# Reshaping a minibinder for 3-isopropylmalate dehydratase

The target is 3-isopropylmalate dehydratase small subunit 1.

Target sequence: MDKFTLITAKAAPMMAANTDTDVIMPKQFLKGIDRKGLDRGVFFDLRFNLDGTPNEKFILNQADWQGSQFLVVGPNFGCGSSREHAVWGLKQLGIRALIGTSFAGIFNDNCLRNGVLTICVSDQEIEQIATTVSNPATNTISVDLEGQKVLTENGEIAFDVDPLKKEMLIKGLDAVGFTLSMKDDILAFEQSYFKANPWLKL

Starting binder: SEDEELRLKLYSYFIFELGRMSMAQLAQVVQLSARYAKDKISKEELKKKISKVVPDYSEEEIEHLVEQAKNAKEEYEEERRRRQ

In silico complex, binder last:
Amino acid sequence: MDKFTLITAKAAPMMAANTDTDVIMPKQFLKGIDRKGLDRGVFFDLRFNLDGTPNEKFILNQADWQGSQFLVVGPNFGCGSSREHAVWGLKQLGIRALIGTSFAGIFNDNCLRNGVLTICVSDQEIEQIATTVSNPATNTISVDLEGQKVLTENGEIAFDVDPLKKEMLIKGLDAVGFTLSMKDDILAFEQSYFKANPWLKL
Amino acid sequence: SEDEELRLKLYSYFIFELGRMSMAQLAQVVQLSARYAKDKISKEELKKKISKVVPDYSEEEIEHLVEQAKNAKEEYEEERRRRQ
């Protein structure tokens, strides 16, 4: 997977609360045999009018926000069913990080599996970031994962990140790569733990 | 070994639970999932047993873990067929 250390890119505001995985990736796009073309399904009902023409009011259809690699989002983004297709679609669309106040737990785990950073900031901080990126003159921001900061024209905002998540994203390790890097420690733990607790070994 | 290979694959599916799960809980979930993958226990028995190992997880979260075990089993079986 691509490493994430510092990325400078456009960010688009999408501040509706409780954006669920059906909004992000509608069910008609889940019937594909492979993972290709899921980016066309991302936010499909918001991106297109009923007649199939682009909805010009949707932020990612506007020239100043086309190609955004960050979304600034409302609370509980990714709620609903555990739909990894939503994260695959977001990644295919070019999204590298999501900035909000909270994320649904399974969606958050799926983001990590796919190398998409989720950033939680305060209510005040998300309002400042959303206002900044709503202006096309200031919609380019930097996300510095190593320094744990979001850098905007109006200042920087620190964020916390789980050290495991940070290491995996910085190094571009997927779940297999990270597990293999810990292989000897895992196997040693198994041996010790089940030797000490033989009634738990199946 | 094939048993070790299966367990490492299952660890790769569950490694993101570490922190919320202890390493002990993770090892037990992997052991149960390996028995499921070898058809030693059913999917419903796996669900019941995992829920006891991680009592703080919701039913939706437990169902997600069971789905991950199913995905790991399918991938493992496909890889075995390719080696023949």
């Amino acid at each position: 997977m691509d490493k994430f250390t510092l990325i400078t890119a456009k960010a688009a505001p999408m501040m509706a609360a409780n954006t669920d995985t059906d909004v992000i990736m509608p069910k008609q796009f889940l019937k594909g045999i492979d993972r290709k073309g899921l980016d066309r399904g991302v936010f499909f009902d918001l991106r297109f009018n009923l007649d199939g023409t682009p909805n010009e009011k949707f932020i990612l259809n506007q020239a100043d926000w086309q190609g955004s690699q960050f979304l600034v989002v409302g609370p509980n983004f990714g709620c609903g069913s555990s739909r990894e297709h939503a994260v695959w679609g977001l990644k295919q669309l070019g999204i590298r990080a999501l900035i909000g106040t909270s994320f649904a737990g399974i969606f958050n785990d799926n983001c990590l599996r796919n190398g998409v950073l989720t950033i939680c900031v305060s209510d005040q901080e998300i309002e400042q970031i959303a206002t900044t990126v709503s202006n096309p003159a200031t919609n380019t921001i930097s996300v510095d994962l190593e320094g744990q900061k979001v850098l905007t024209e109006n200042g920087e905002i620190a964020f916390d990140v789980d050290p495991l998540k940070k290491e995996m994203l910085i190094k571009g390790l997927d779940a297999v790569g990270f597990t293999l890097s810990m292989k000897d420690d895992i196997l040693a733990f198994e041996q010790s733990y089940f030797k000490a607790n033989p009634w738990l070994k199946l | 070994s094939e048993d070790e290979e299966l367990r490492l694959k299952l660890y790769s599916y569950f490694i993101f639970e570490l922190g919320r799960m202890s390493m002990a809980q993770l090892a037990q979930v992997v052991q149960l999932s390996a028995r499921y993958a070898k058809d030693k226990i059913s999917k419903e028995e796996l669900k019941k047993k995992i829920s006891k190992v991680v009592p703080d997880y919701s039913e939706e979260e437990i169902e997600h873990l069971v789905e991950q075990a199913k995905n790991a089993k399918e991938e493992y079986e496909e890889e075995r067929r390719r080696r023949q």

All structures and effects on binding described here are computer predictions, not measurements.

## 1. L32Y/Q68L

Binder Leu32, on helix 2, rests against target Leu202, while Gln68, on helix 4, grazes target Arg113. With both substitutions, the modelled interface is essentially unchanged, so the starting design remains the current lead.

Tyr32 gives up Leu202 and only brushes target Leu200, whereas Leu68 settles against target Ile106 and Asp109. Packing gained at one site may offset packing lost at the other.

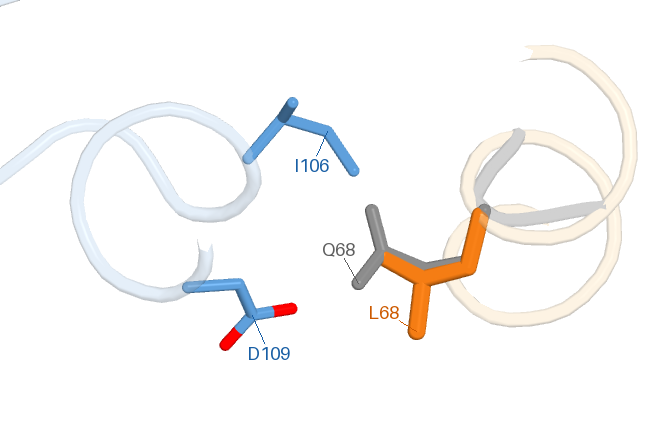
Q68L beside target Ile106 and Asp109, with the old side chain overlaid in gray, the new one in orange and target residues in blue. The close-ups each come from a single predicted structure, whose polar contacts are dashed; only those that persist from model to model count as bonds in the text.

## 2. F16L/E17K

On binder helix 1, Phe16 lies against target Leu112, Arg113, Met168 and Ala175, and Glu17 sits near the target's similarly charged Asp109. Predicted binding stays about level, and neither substitution is kept.

Leu16 retains Leu112 and Met168, and Lys17 forms a salt bridge with Asp109. Turning repulsion into attraction looks helpful, yet brings no net benefit in this pairing.

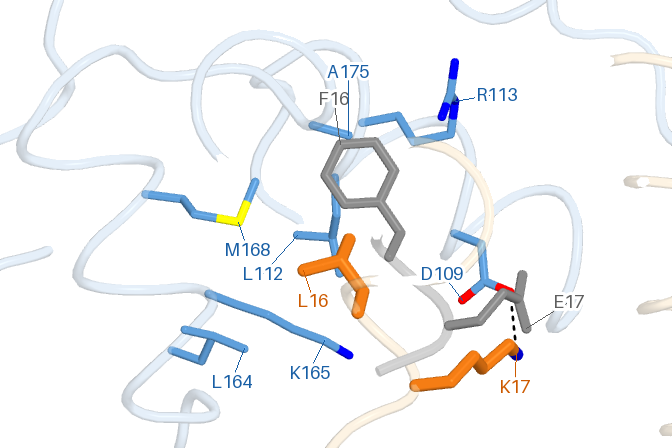
F16L/E17K with target Asp109, Leu112, Arg113, Met168 and Ala175.

## 3. E4Q/I15K

Binder Glu4 makes a salt bridge with target Lys183 and touches Leu187, while binder Ile15 nestles against target Ala175 and Phe178. The result is a large predicted loss.

The binder can no longer be placed reliably. Burying lysine's charge in a hydrophobic patch is a plausible cause, though removing Glu4's charge may contribute.

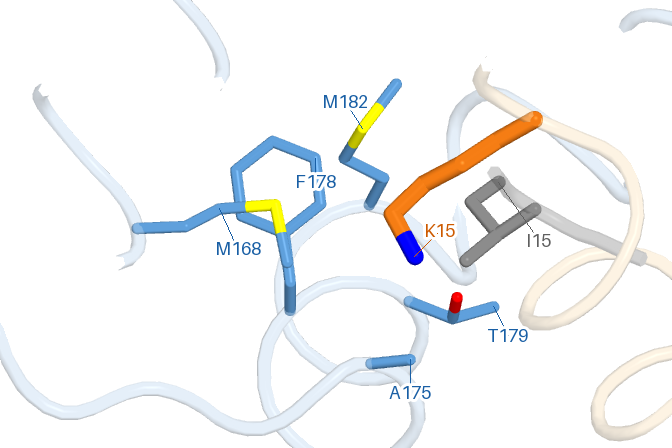
I15K among target Met168, Ala175, Phe178, Thr179 and Met182.

## 4. A27D/Q28M

On binder helix 2, Ala27 fits against target Phe189 and Phe194, and Gln28 hydrogen-bonds to target Tyr193. The modelled interface deteriorates sharply.

No dependable binding arrangement emerges. Aspartate probably pays heavily for shedding water beside aromatic rings, and methionine cannot reproduce glutamine's hydrogen bonding.

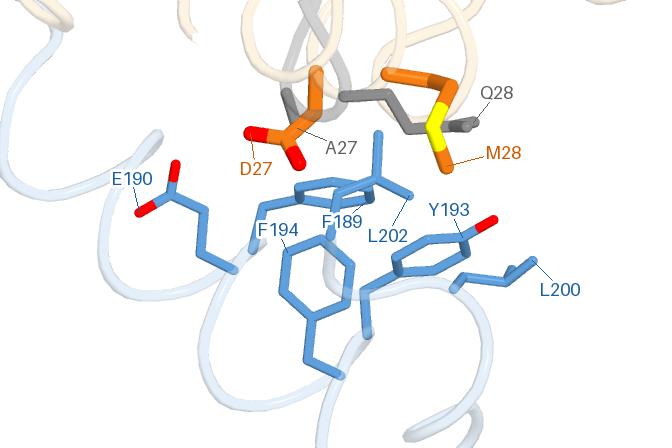
A27D/Q28M near target Phe189, Tyr193 and Phe194.

## 5. F16A/L18M

Binder Phe16 contacts target Leu112, Arg113, Met168 and Ala175, while Leu18 only skims target Leu164 and Met182. This pair gives a predicted gain and becomes the current lead.

Ala16 makes little contact, but Met18 now sits firmly against Met182. Binder Ser12 gains hydrogen bonds to Arg113, and binder Tyr13 trades its backbone hydrogen bond to that arginine for packing. Removing the ring may let its neighbours settle, while flexible methionine reaches farther than leucine.

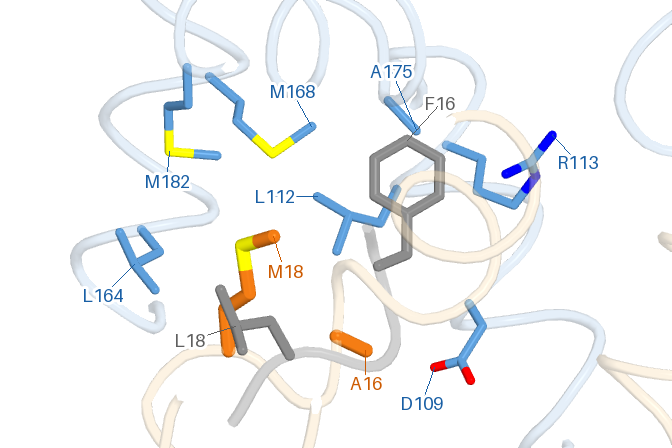
F16A/L18M with target Leu112, Arg113, Met168 and Met182.

## 6. E17W/R35Q

Binder Glu17 still lies near target Asp109, and Arg35 leans on target Leu202. Compared with the current lead, this variant shows a predicted loss.

Trp17 hardly engages Asp109, while Gln35 keeps the Leu202 contact. Target Arg113 loses a hydrogen bond from binder Ser12 and its packing with Tyr13, so the bulky tryptophan may disturb how helix 1 sits.

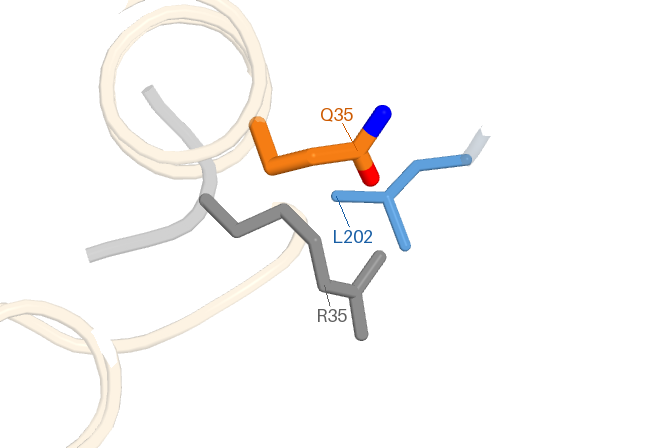
R35Q next to target Leu202.

## 7. A16F/R35N

Binder Ala16 lightly touches target Asp109 and Leu112, and Arg35 lies along target Leu202. The modelled interface deteriorates.

The restored Phe16 meets target Leu112, Arg113 and Met168, but binder Ile15 loses Leu112 and Met168, suggesting competition for the same surface. The shorter Asn35 merely grazes target Lys201, so either substitution could be responsible.

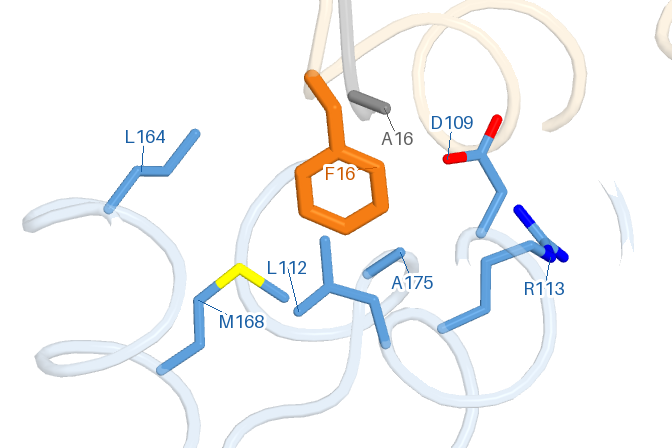
A16F beside target Leu112, Arg113 and Met168.

## 8. M18L/R35Q

Binder Met18 presses against target Met182, and Arg35 against target Leu202. A predicted loss follows.

Gln35 holds its contact, but Leu18 scarcely reaches Met182, and binder Glu67 and Asn71 lose hydrogen bonds to target Ser82. Methionine's reach may matter, although every variant replacing Arg35 also fares worse.

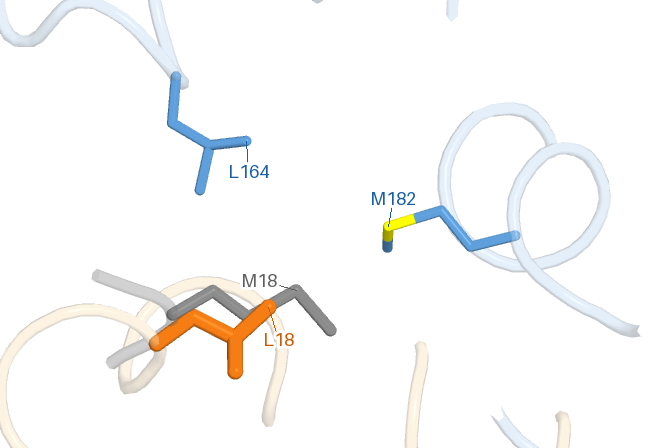
M18L with target Leu164 and Met182.

## 9. E4M/L8N

Near the start of binder helix 1, Glu4 touches target Leu187, and Leu8 rests on target Lys183. Here the predicted loss is large.

Met4 keeps Leu187, but Asn8 leaves Lys183 and only brushes target Thr179. A short polar side chain probably cannot replace leucine against the hydrocarbon stem of lysine, though losing Glu4's charge may also count.

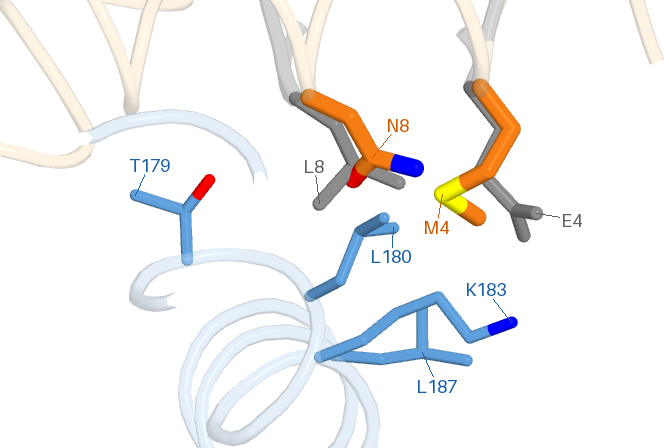
E4M/L8N near target Thr179, Lys183 and Leu187.

## 10. Y13M/E74R

Binder Tyr13 hydrogen-bonds to target Glu84 and lies against Arg113, while binder Glu74 forms a salt bridge with target Arg83. Replacing both makes the modelled interface deteriorate.

Met13 has only faint contact with Arg113, Arg74 finds no stable partner, and binder Ser12 loses its hydrogen bonds to Arg113. These missing polar interactions likely explain the decline.

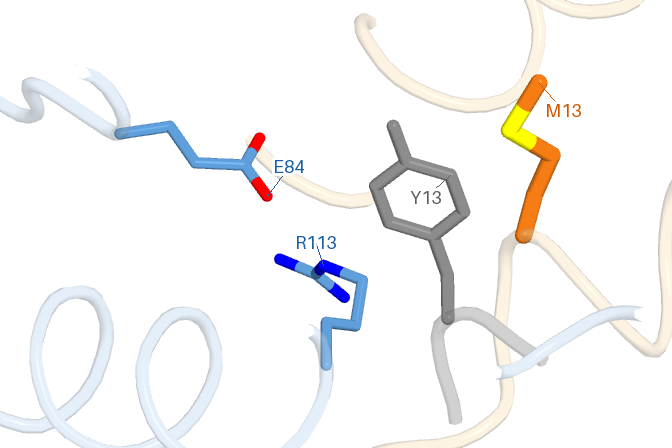
Y13M with target Glu84 and Arg113.

## 11. S12W/Q28I

Binder Ser12 hydrogen-bonds to target Arg113 and touches Ala175 and Val176, while binder Gln28 hydrogen-bonds to target Tyr193. The prediction hardly moves, and variant 5 stays the current lead.

Trp12 spreads across target Arg113, Met168, Asp174, Ala175 and Phe178, and Ile28 meets target Phe194. The added packing may simply balance the missing hydrogen bonds and the contacts lost by binder Ile15, Met18 and Ala27.

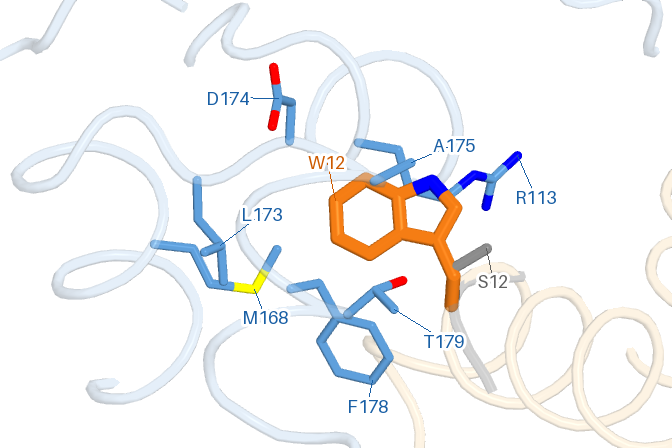
S12W among target Arg113, Met168, Asp174, Ala175 and Phe178.

## 12. I15Y/A27M

Binder Ile15 sits among target Leu112, Met168, Ala175 and Phe178, and Ala27 abuts target Phe189 and Phe194. Enlarging both produces a large predicted loss.

Both keep their partners, with Tyr15 adding target Arg113, including a hydrogen bond to its backbone, and Met27 adding target Glu190 and Tyr193. However, binder Met18 loses target Met182, and Gln31 loses part of its hold on the target's tail. The extra bulk may wedge the surfaces apart.

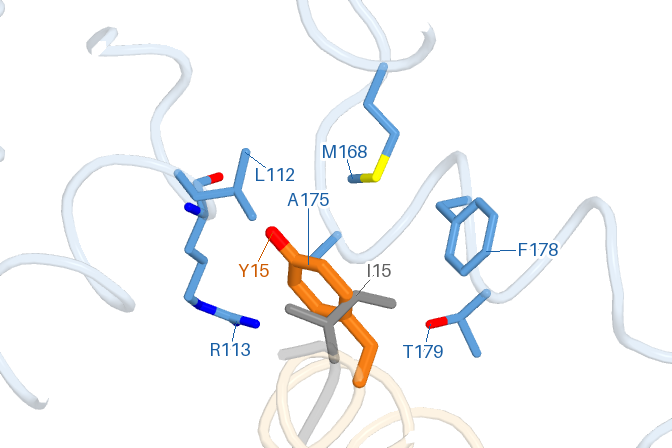
I15Y with target Leu112, Arg113, Met168, Ala175 and Phe178.

## 13. E60K/Q68M

On binder helix 4, Glu60 has no lasting contact with the target, and Gln68 touches target Ile106. The modelled interface improves, making this variant the current lead.

Met68 covers both Ile106 and target Asp109, while Lys60 remains unengaged. Binder Glu75 also no longer sits near the negative charge of target Glu84. Hydrophobic packing at position 68, also seen in variant 1, is a likely contributor, but a charge effect from E60K cannot be excluded.

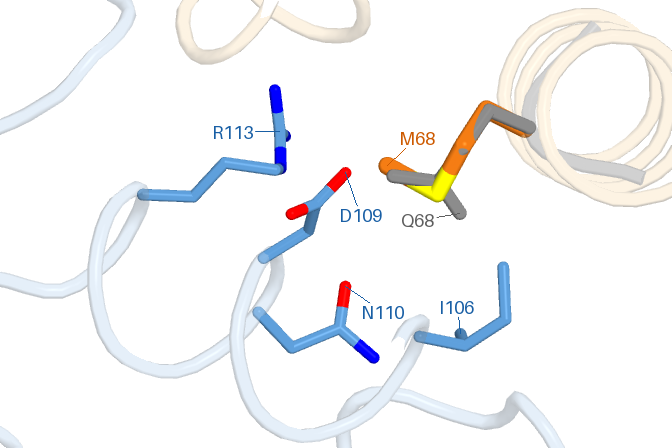
Q68M beside target Ile106, Asp109, Asn110 and Arg113.

## 14. L8E/I15V

Binder Leu8 lies along target Lys183, and Ile15 occupies the patch formed by target Leu112, Met168, Ala175 and Phe178. The modelled interface deteriorates severely.

Glu8 forms a salt bridge with Lys183 and Val15 keeps the same partners, but binder Glu4 and Arg7 lose packing against target Leu187 and Glu190, respectively. An ion pair may be a poor trade for leucine's nonpolar surface, and valine may fill the patch less completely.

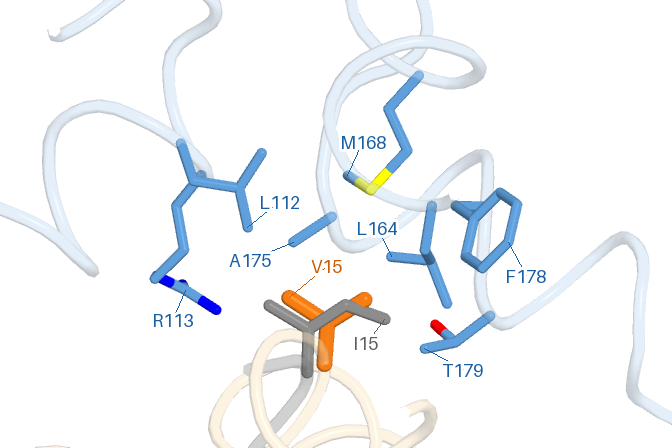
I15V among target Leu112, Met168, Ala175 and Phe178.

## 15. A16G/M68R

Binder Ala16 skims target Asp109 and Leu112, while Met68 rests on target Ile106 and Asp109. These substitutions bring a large predicted loss.

Arg68 forms a salt bridge with Asp109 but gives up Ile106. Gly16 still brushes Leu112, which binder Ile15 now loses. Glycine may loosen helix 1, and the new ion pair may not repay the lost packing.

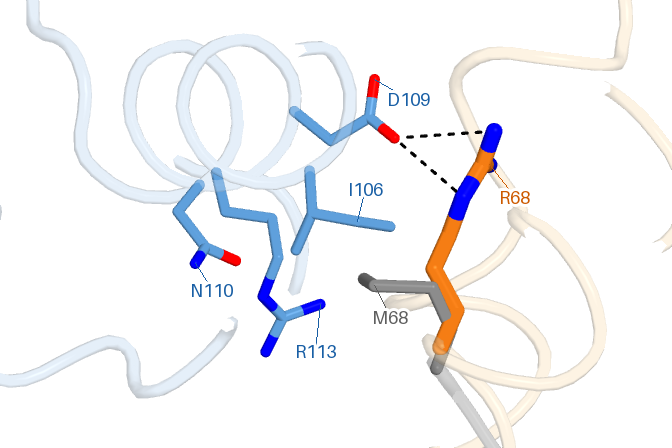
M68R near target Ile106, Asp109, Asn110 and Arg113.

## The final design

The best design is variant 13, which carries F16A/L18M/E60K/Q68M and shows a large predicted gain over the start, with a confidently modelled interface.

Final binder: SEDEELRLKLYSYFIAEMGRMSMAQLAQVVQLSARYAKDKISKEELKKKISKVVPDYSEKEIEHLVEMAKNAKEEYEEERRRRQ

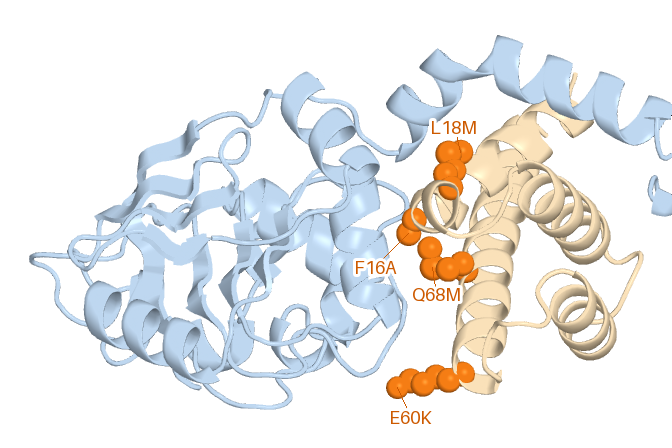
The final complex, with the target in pale blue, the binder in pale orange and the F16A/L18M/E60K/Q68M side chains as orange spheres.

## What this target wants from a binder

Because substitutions come in pairs, preferences at single positions are inferences.

On binder helix 1, the predictions favor well-fitted hydrophobic side chains: Leu8 against target Lys183, Ile15 against target Leu112, Met168, Ala175 and Phe178, and Met18 against target Met182, with a small Ala16 alongside. Polar contacts frame this core, with binder Glu4 pairing with target Lys183, Arg7 and Tyr11 with target Glu190, and Ser12 with target Arg113.

On helix 2, they favor a small, nonpolar Ala27 facing target Phe189 and Phe194. Binder Gln31 hydrogen-bonds to the backbone of the target's tail, while Leu32 and Arg35 cover target Leu202. On helix 4, they favor a flexible, hydrophobic Met68 on target Ile106, supported by hydrogen bonds from binder His64 to target Asp109 and from Glu67 and Asn71 to target Ser82.

The predictions argue against polar residues at binder position 8, charge or extra bulk at 15 and 27, a smaller residue at 15, and glycine at 16 combined with arginine at 68. Overall, they favor preserving snug hydrophobic packing over trading it for a new salt bridge.